# Interface mutations in a minibinder against a Bacillales transcriptional regulator

The target is a transcriptional regulator from Bacillales, possibly a single domain of it.

Target sequence: MKLGRNDIPKLEEYWINHSELKKQLQFRRFELLYYQPDTNVGGGKSNIPTAPTEQEAIKLTQDELYNNLKRITESIDKVYHNLDDDSKFIIHARYFDTNVDCYEWEDIAHELTKMRQDDRVVSRNAVLRKRNKIMEDTAVRIGWVSVQAMLTS

Starting binder sequence: MTEEELKKMYEELKKMYKELMELLKELKKNGPTEESRREVHKKFKKFMLLAFDVMDNAKKHFPYAYDNLVDEVEKWLENAFDAAAEVFR

All structures and effects on binding are computational predictions rather than measurements.

## Design 1

Following mutation of Met48 to Arg, Asp82 to Tyr and Phe88 to Ser, the binder is predicted to bind far less tightly than the starting sequence, which remains the reference, or best design so far. In the reference, Met48 lies against target Gln26, Phe27 and Phe30, Asp82 grazes target Arg29, and Phe88 rests on target Tyr34. The mutant cannot be placed reliably. A charge beside the target's phenylalanines may be costly, but no mutation can be singled out.

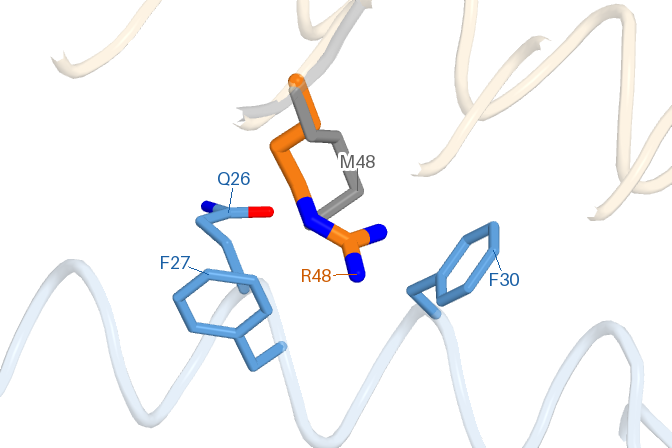
Met48 to Arg on the reference pose, with the old side chain gray, the new one orange, and target Gln26, Phe27 and Phe30 blue. Only one of the repeated predictions is pictured each time, with dashes for its possible hydrogen bonds; the text counts only contacts that most of the models share.

## Design 2

The form with Val40 to Ala, Phe44 to Leu and Glu78 to Ser is expected to grip the target far less tightly. Originally, Val40 meets target Tyr34, Phe44 meets target Phe30, and Glu78 forms a salt bridge with target Arg29. No dependable pose emerges, and the smaller side chains plausibly sacrifice both packing and charge pairing.

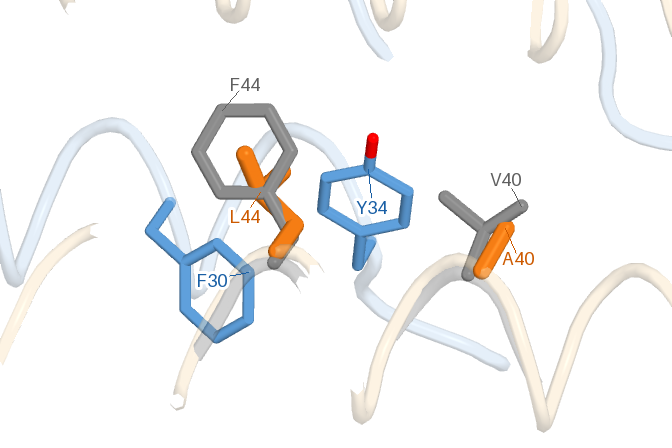
Phe44 to Leu and Val40 to Ala on the reference pose, with target Phe30 and Tyr34.

## Design 3

After Glu78 to Ala alone, the binder shows a predicted loss in affinity. Its placement becomes uncertain. Alanine has no carboxylate to offer target Arg29, which suggests that the salt bridge helps hold the binder's third helix in position.

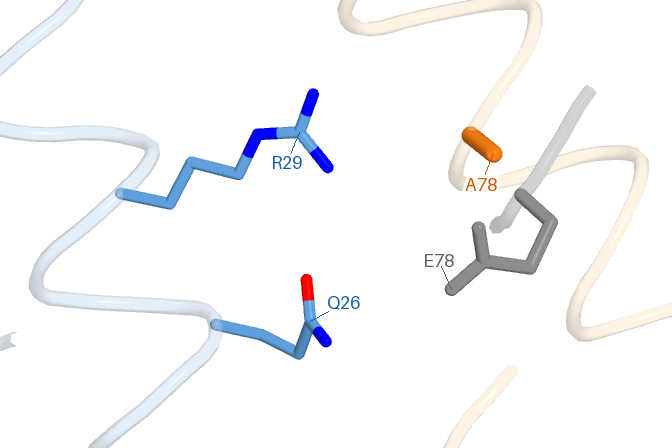
Glu78 to Ala beside target Gln26 and Arg29.

## Design 4

Applied to the reference, Glu34 to Tyr is computed to be roughly binding-neutral. The glutamate only brushes target Gln36, and the tyrosine finds no lasting partner, consistent with a peripheral position. The pose shifts and binder Arg89 reaches target Pro52, without evident benefit. The mutation is not retained.

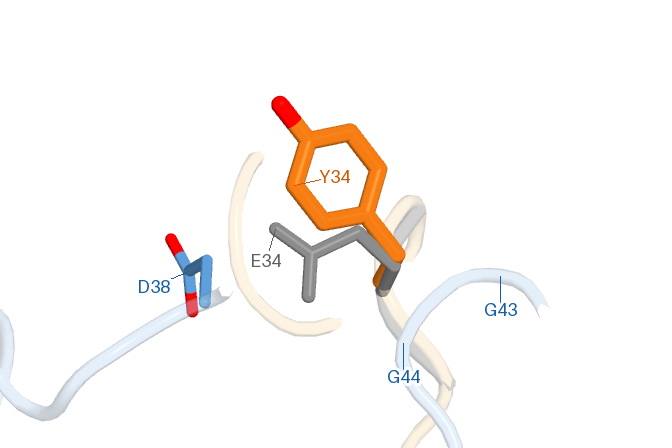
Glu34 to Tyr, with the old binder laid onto the new pose, near target Asp38, Gly43 and Gly44.

## Design 5

The binder with Phe44 to Met and Glu78 to Ile is predicted to underperform the reference by a wide margin. It has no trustworthy pose. Isoleucine cannot replace the salt bridge to target Arg29, and methionine removes the ring that meets target Phe30. Design 3 implicates the lost charge, while the methionine's share is unresolved.

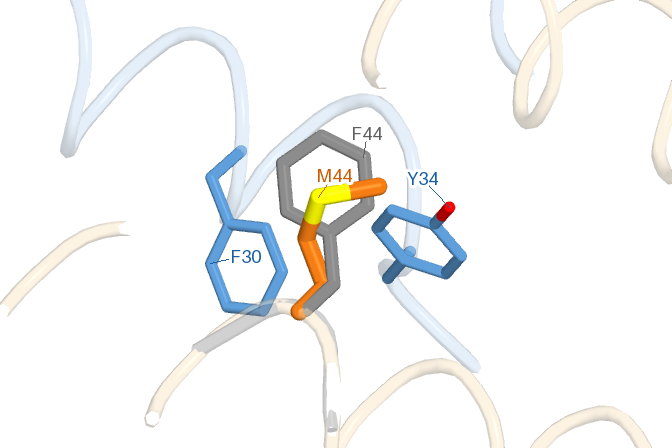
Phe44 to Met on the reference pose, with target Phe30 and Tyr34.

## Design 6

For the binder carrying Arg37 to Gln and Glu78 to Phe, modelled association is strongly disfavored relative to the reference. Arg37 originally lies against target Pro52, and the new contacts cannot be assigned. Loss of the acid facing target Arg29 is again a likely contributor, with an aromatic ring apparently no substitute.

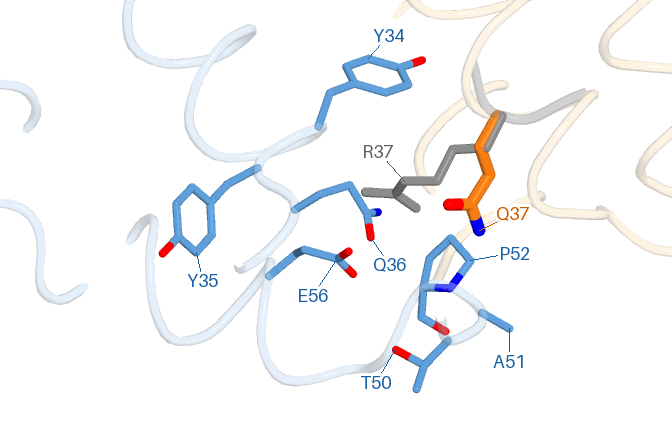
Arg37 to Gln on the reference pose, with target residues including Tyr34, Gln36 and Pro52.

## Design 7

Following Asp56 to Gln, the binder is expected to bind less tightly. Asp56 pairs with target Lys23 but also sits near the like charge of target Glu20. Glutamine instead rests on target Ser19, while binder Phe52 trades target Phe27 for Lys22. The salt bridge seems worth more than relief of the repulsion.

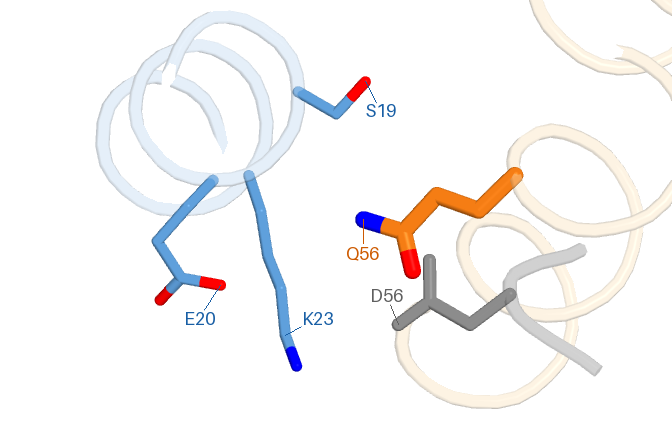
Asp56 to Gln among target Ser19, Glu20 and Lys23.

## Design 8

The form with His41 to Lys and Met48 to Ile is predicted to grip the target more tightly, and becomes the reference. Lys41 keeps the histidine's contacts with target Phe30 and Tyr34. Ile48 retains target Phe27 and Phe30 but leaves Gln26. As the pose shifts, binder Phe52 exchanges target Phe27 for Lys22, and binder Asp56 loses its bridge to target Lys23. Branched isoleucine may fit the aromatic surface better, although the contacts neither explain the gain nor separate the mutations.

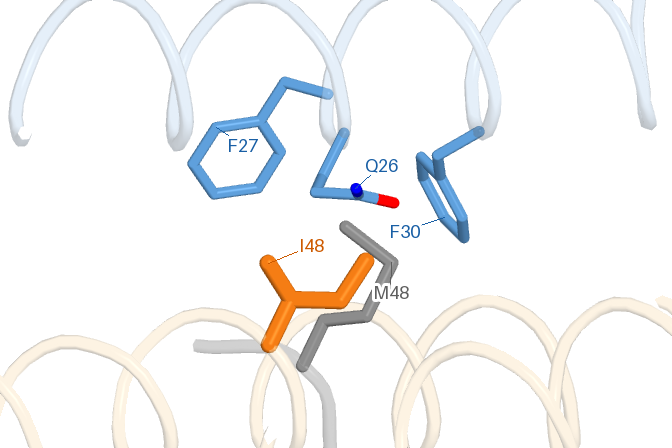
Met48 to Ile with target Gln26, Phe27 and Phe30.

## Design 9

After Ile48 to Val and Pro63 to Tyr, the binder shows a computed loss in affinity relative to the new reference. The shorter valine keeps target Phe27 but loses Phe30. Tyr63 reaches target Phe89, whereas proline has no stable partner, and binder Lys59 gains a backbone hydrogen bond to target His92. These additions may fail to offset poorer packing at position 48.

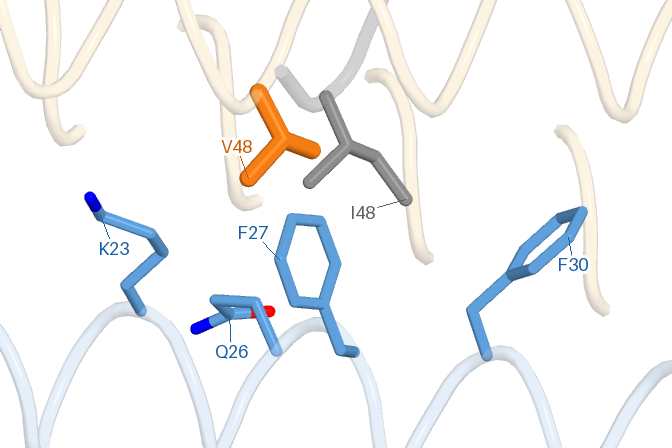
Ile48 to Val with target Lys23, Gln26, Phe27 and Phe30.

## Design 10

Applied together, Lys45 to Trp, Ile48 to Tyr and Pro63 to Tyr are predicted to disfavor binding strongly. In the reference, Ile48 sits against target Phe27 and Phe30, Lys45 skims the same rings, and Pro63 makes no persistent contact. Large aromatics might crowd the phenylalanines, but the mutant's placement is too uncertain to confirm this.

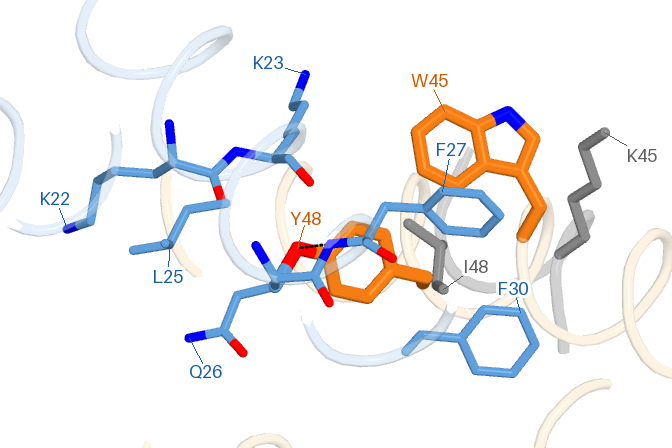
Ile48 to Tyr and Lys45 to Trp, with target residues including Gln26, Phe27 and Phe30.

## Design 11

The binder with Lys60 to Ser and Glu78 to Tyr falls far short of the reference in predicted binding. The mutations remove the charges that pair Lys60 with target Asp97 and Glu78 with target Arg29. No reliable pose remains, perhaps because anchors on separate binder helices disappear together.

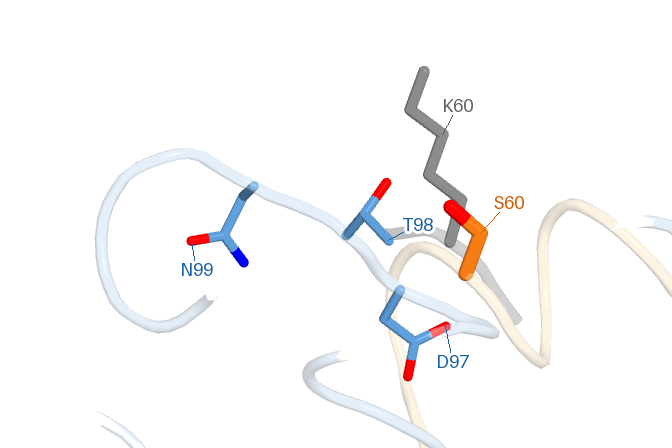
Lys60 to Ser beside target Asp97, Thr98 and Asn99.

## Design 12

For the binder carrying Pro63 to Gly, modelled association is strongly favored, and this design becomes the reference. Pro63, in the loop between the second and third helices, has no steady partner, and glycine itself only grazes target His92. However, binder Lys59 now rests against that histidine, and binder Tyr64 gains target Asp85 and Lys88. Glycine permits backbone conformations that proline forbids, so it probably lets its neighbors settle onto the target.

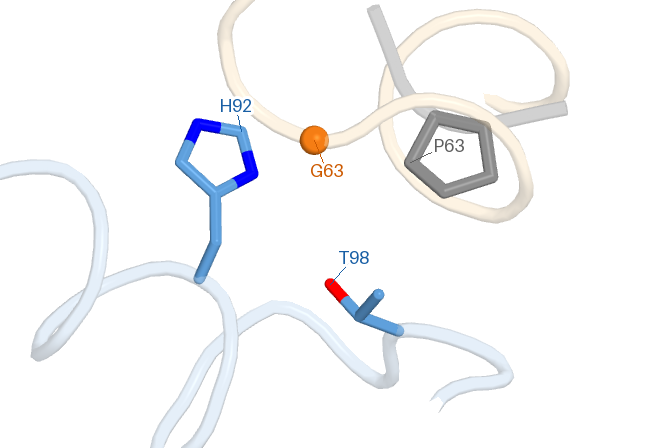
Pro63 to Gly near target His92 and Thr98.

## Design 13

Following Val40 to His, Lys59 to Ile and Tyr64 to Phe, the binder is predicted to bind more tightly, and all three mutations enter the reference. His40 hydrogen-bonds to target Tyr34, which valine scarcely reaches. Position 59 leaves target His92 to lie against Phe96, with a backbone hydrogen bond to target Thr98. Phe64 preserves the tyrosine's contacts with target Asp85, Lys88, Phe89 and His92, suggesting that the hydroxyl is dispensable. Binder Arg37 also gains target Tyr34, and binder Asp56 recovers its bridge to target Lys23. Any of these changes may contribute.

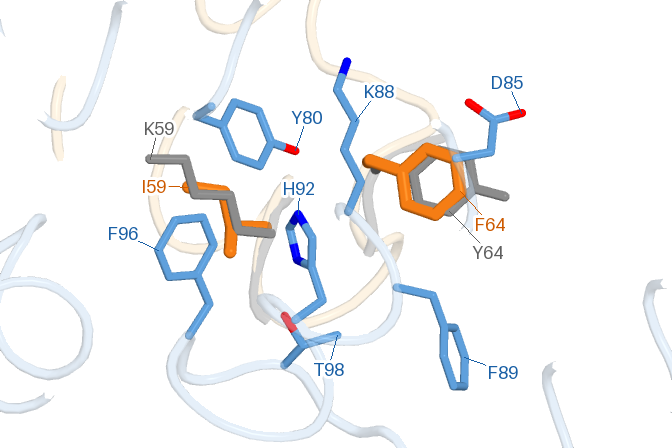
Tyr64 to Phe and Lys59 to Ile, with target residues including Phe89, His92, Phe96 and Thr98.

## Design 14

The form with Arg37 to Met, Lys41 to Ala and Glu78 to Leu is expected to grip less tightly. Met37 replaces packing against target Tyr34 with glancing contacts to the target's Tyr34, Ile48, Pro49 and Thr50. Ala41 keeps target Tyr34 but loses Phe30, and Leu78 merely brushes target Arg29, without a salt bridge.

Elsewhere, binder His40 and Phe88 gain packing against target Tyr34 and Pro52, respectively. Binder Phe44 and Asp71 lose theirs against target Leu33 and His81, and the bridge from Asp56 to target Lys23 breaks. The cost therefore appears spread across the interface.

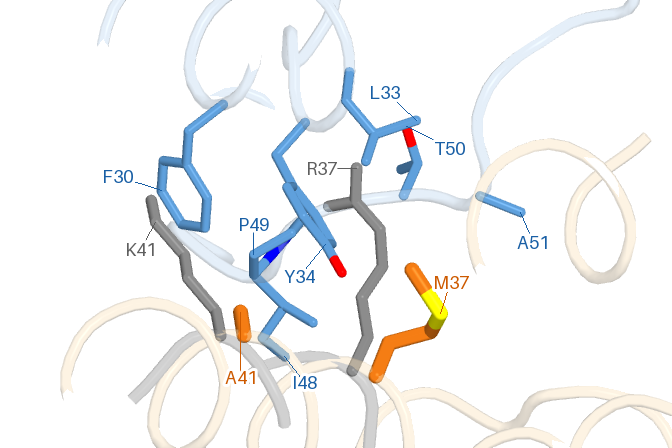
Arg37 to Met and Lys41 to Ala, with target residues including Phe30, Tyr34 and Pro49.

## Design 15

After Phe44 to Met and Asp71 to Glu, predicted affinity is about level with the reference, which stays unchanged. Met44 keeps target Phe30 and exchanges target Leu33 for Tyr34, while Glu71 preserves the hydrogen bond and packing with target His81. Methionine's tolerance here points toward Glu78 to Ile as the main liability in design 5, although the backgrounds differ.

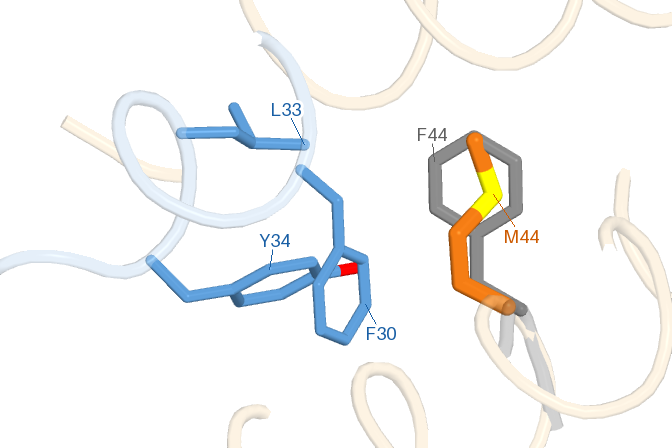
Phe44 to Met with target Phe30, Leu33 and Tyr34.

## Design 16

Applied to the reference, Arg37 to Gln is computed to be essentially binding-neutral and is not retained. Both side chains lie against target Tyr34, so this contact does not appear to need a positive charge.

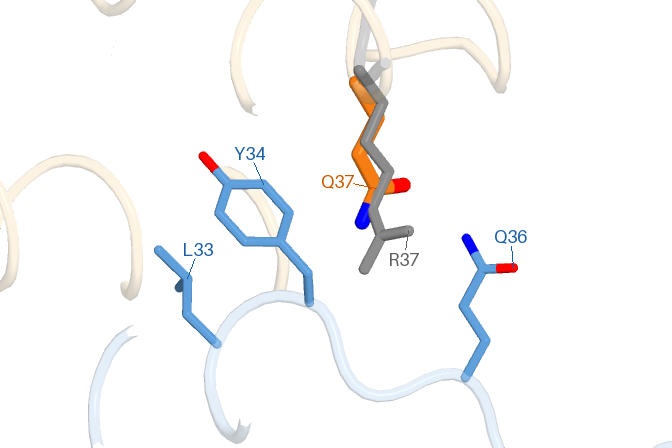
Arg37 to Gln beside target Leu33, Tyr34 and Gln36.

## Preferences of the target

Design 13 is the best overall, with a confidently modelled interface and far stronger predicted binding than the start. It carries Val40 to His, His41 to Lys, Met48 to Ile, Lys59 to Ile, Pro63 to Gly and Tyr64 to Phe.

Final binder sequence: MTEEELKKMYEELKKMYKELMELLKELKKNGPTEESRREHKKKFKKFILLAFDVMDNAIKHFGFAYDNLVDEVEKWLENAFDAAAEVFR

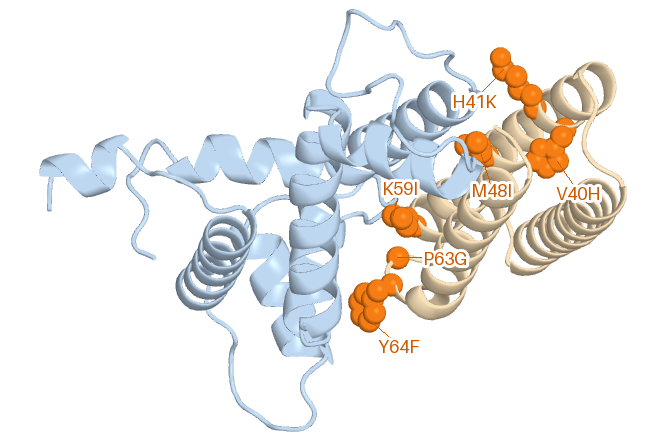
The final complex, with the target pale blue, the binder pale orange and the mutated side chains as orange spheres.

The predictions favor close packing over target Phe27, Phe30, Leu33 and Tyr34, supplied by binder residues including Lys41, Phe44, Ile48, Leu49 and Phe81, with His40 hydrogen-bonding to the tyrosine. Isoleucine suits position 48, whereas designs with valine, tyrosine or arginine there fare worse, always alongside other mutations. Methionine at 44 and glutamine at 37 appear tolerated.

At the target surface around Phe89, His92 and Phe96, the predictions favor hydrophobic residues at binder positions 59 and 64, with glycine rather than proline at 63. That glycine gives the only gain traced to a single mutation.

Acidic binder residues complete the favored interface: Glu78 and Asp82 face target Arg29, Asp56 faces target Lys23, and Asp67, Asp71 and Glu74 meet target Lys88, His81 and Lys22, respectively. The clearest changes to avoid are those that remove the charge at 56 or 78, since every design that does so is predicted to bind more weakly.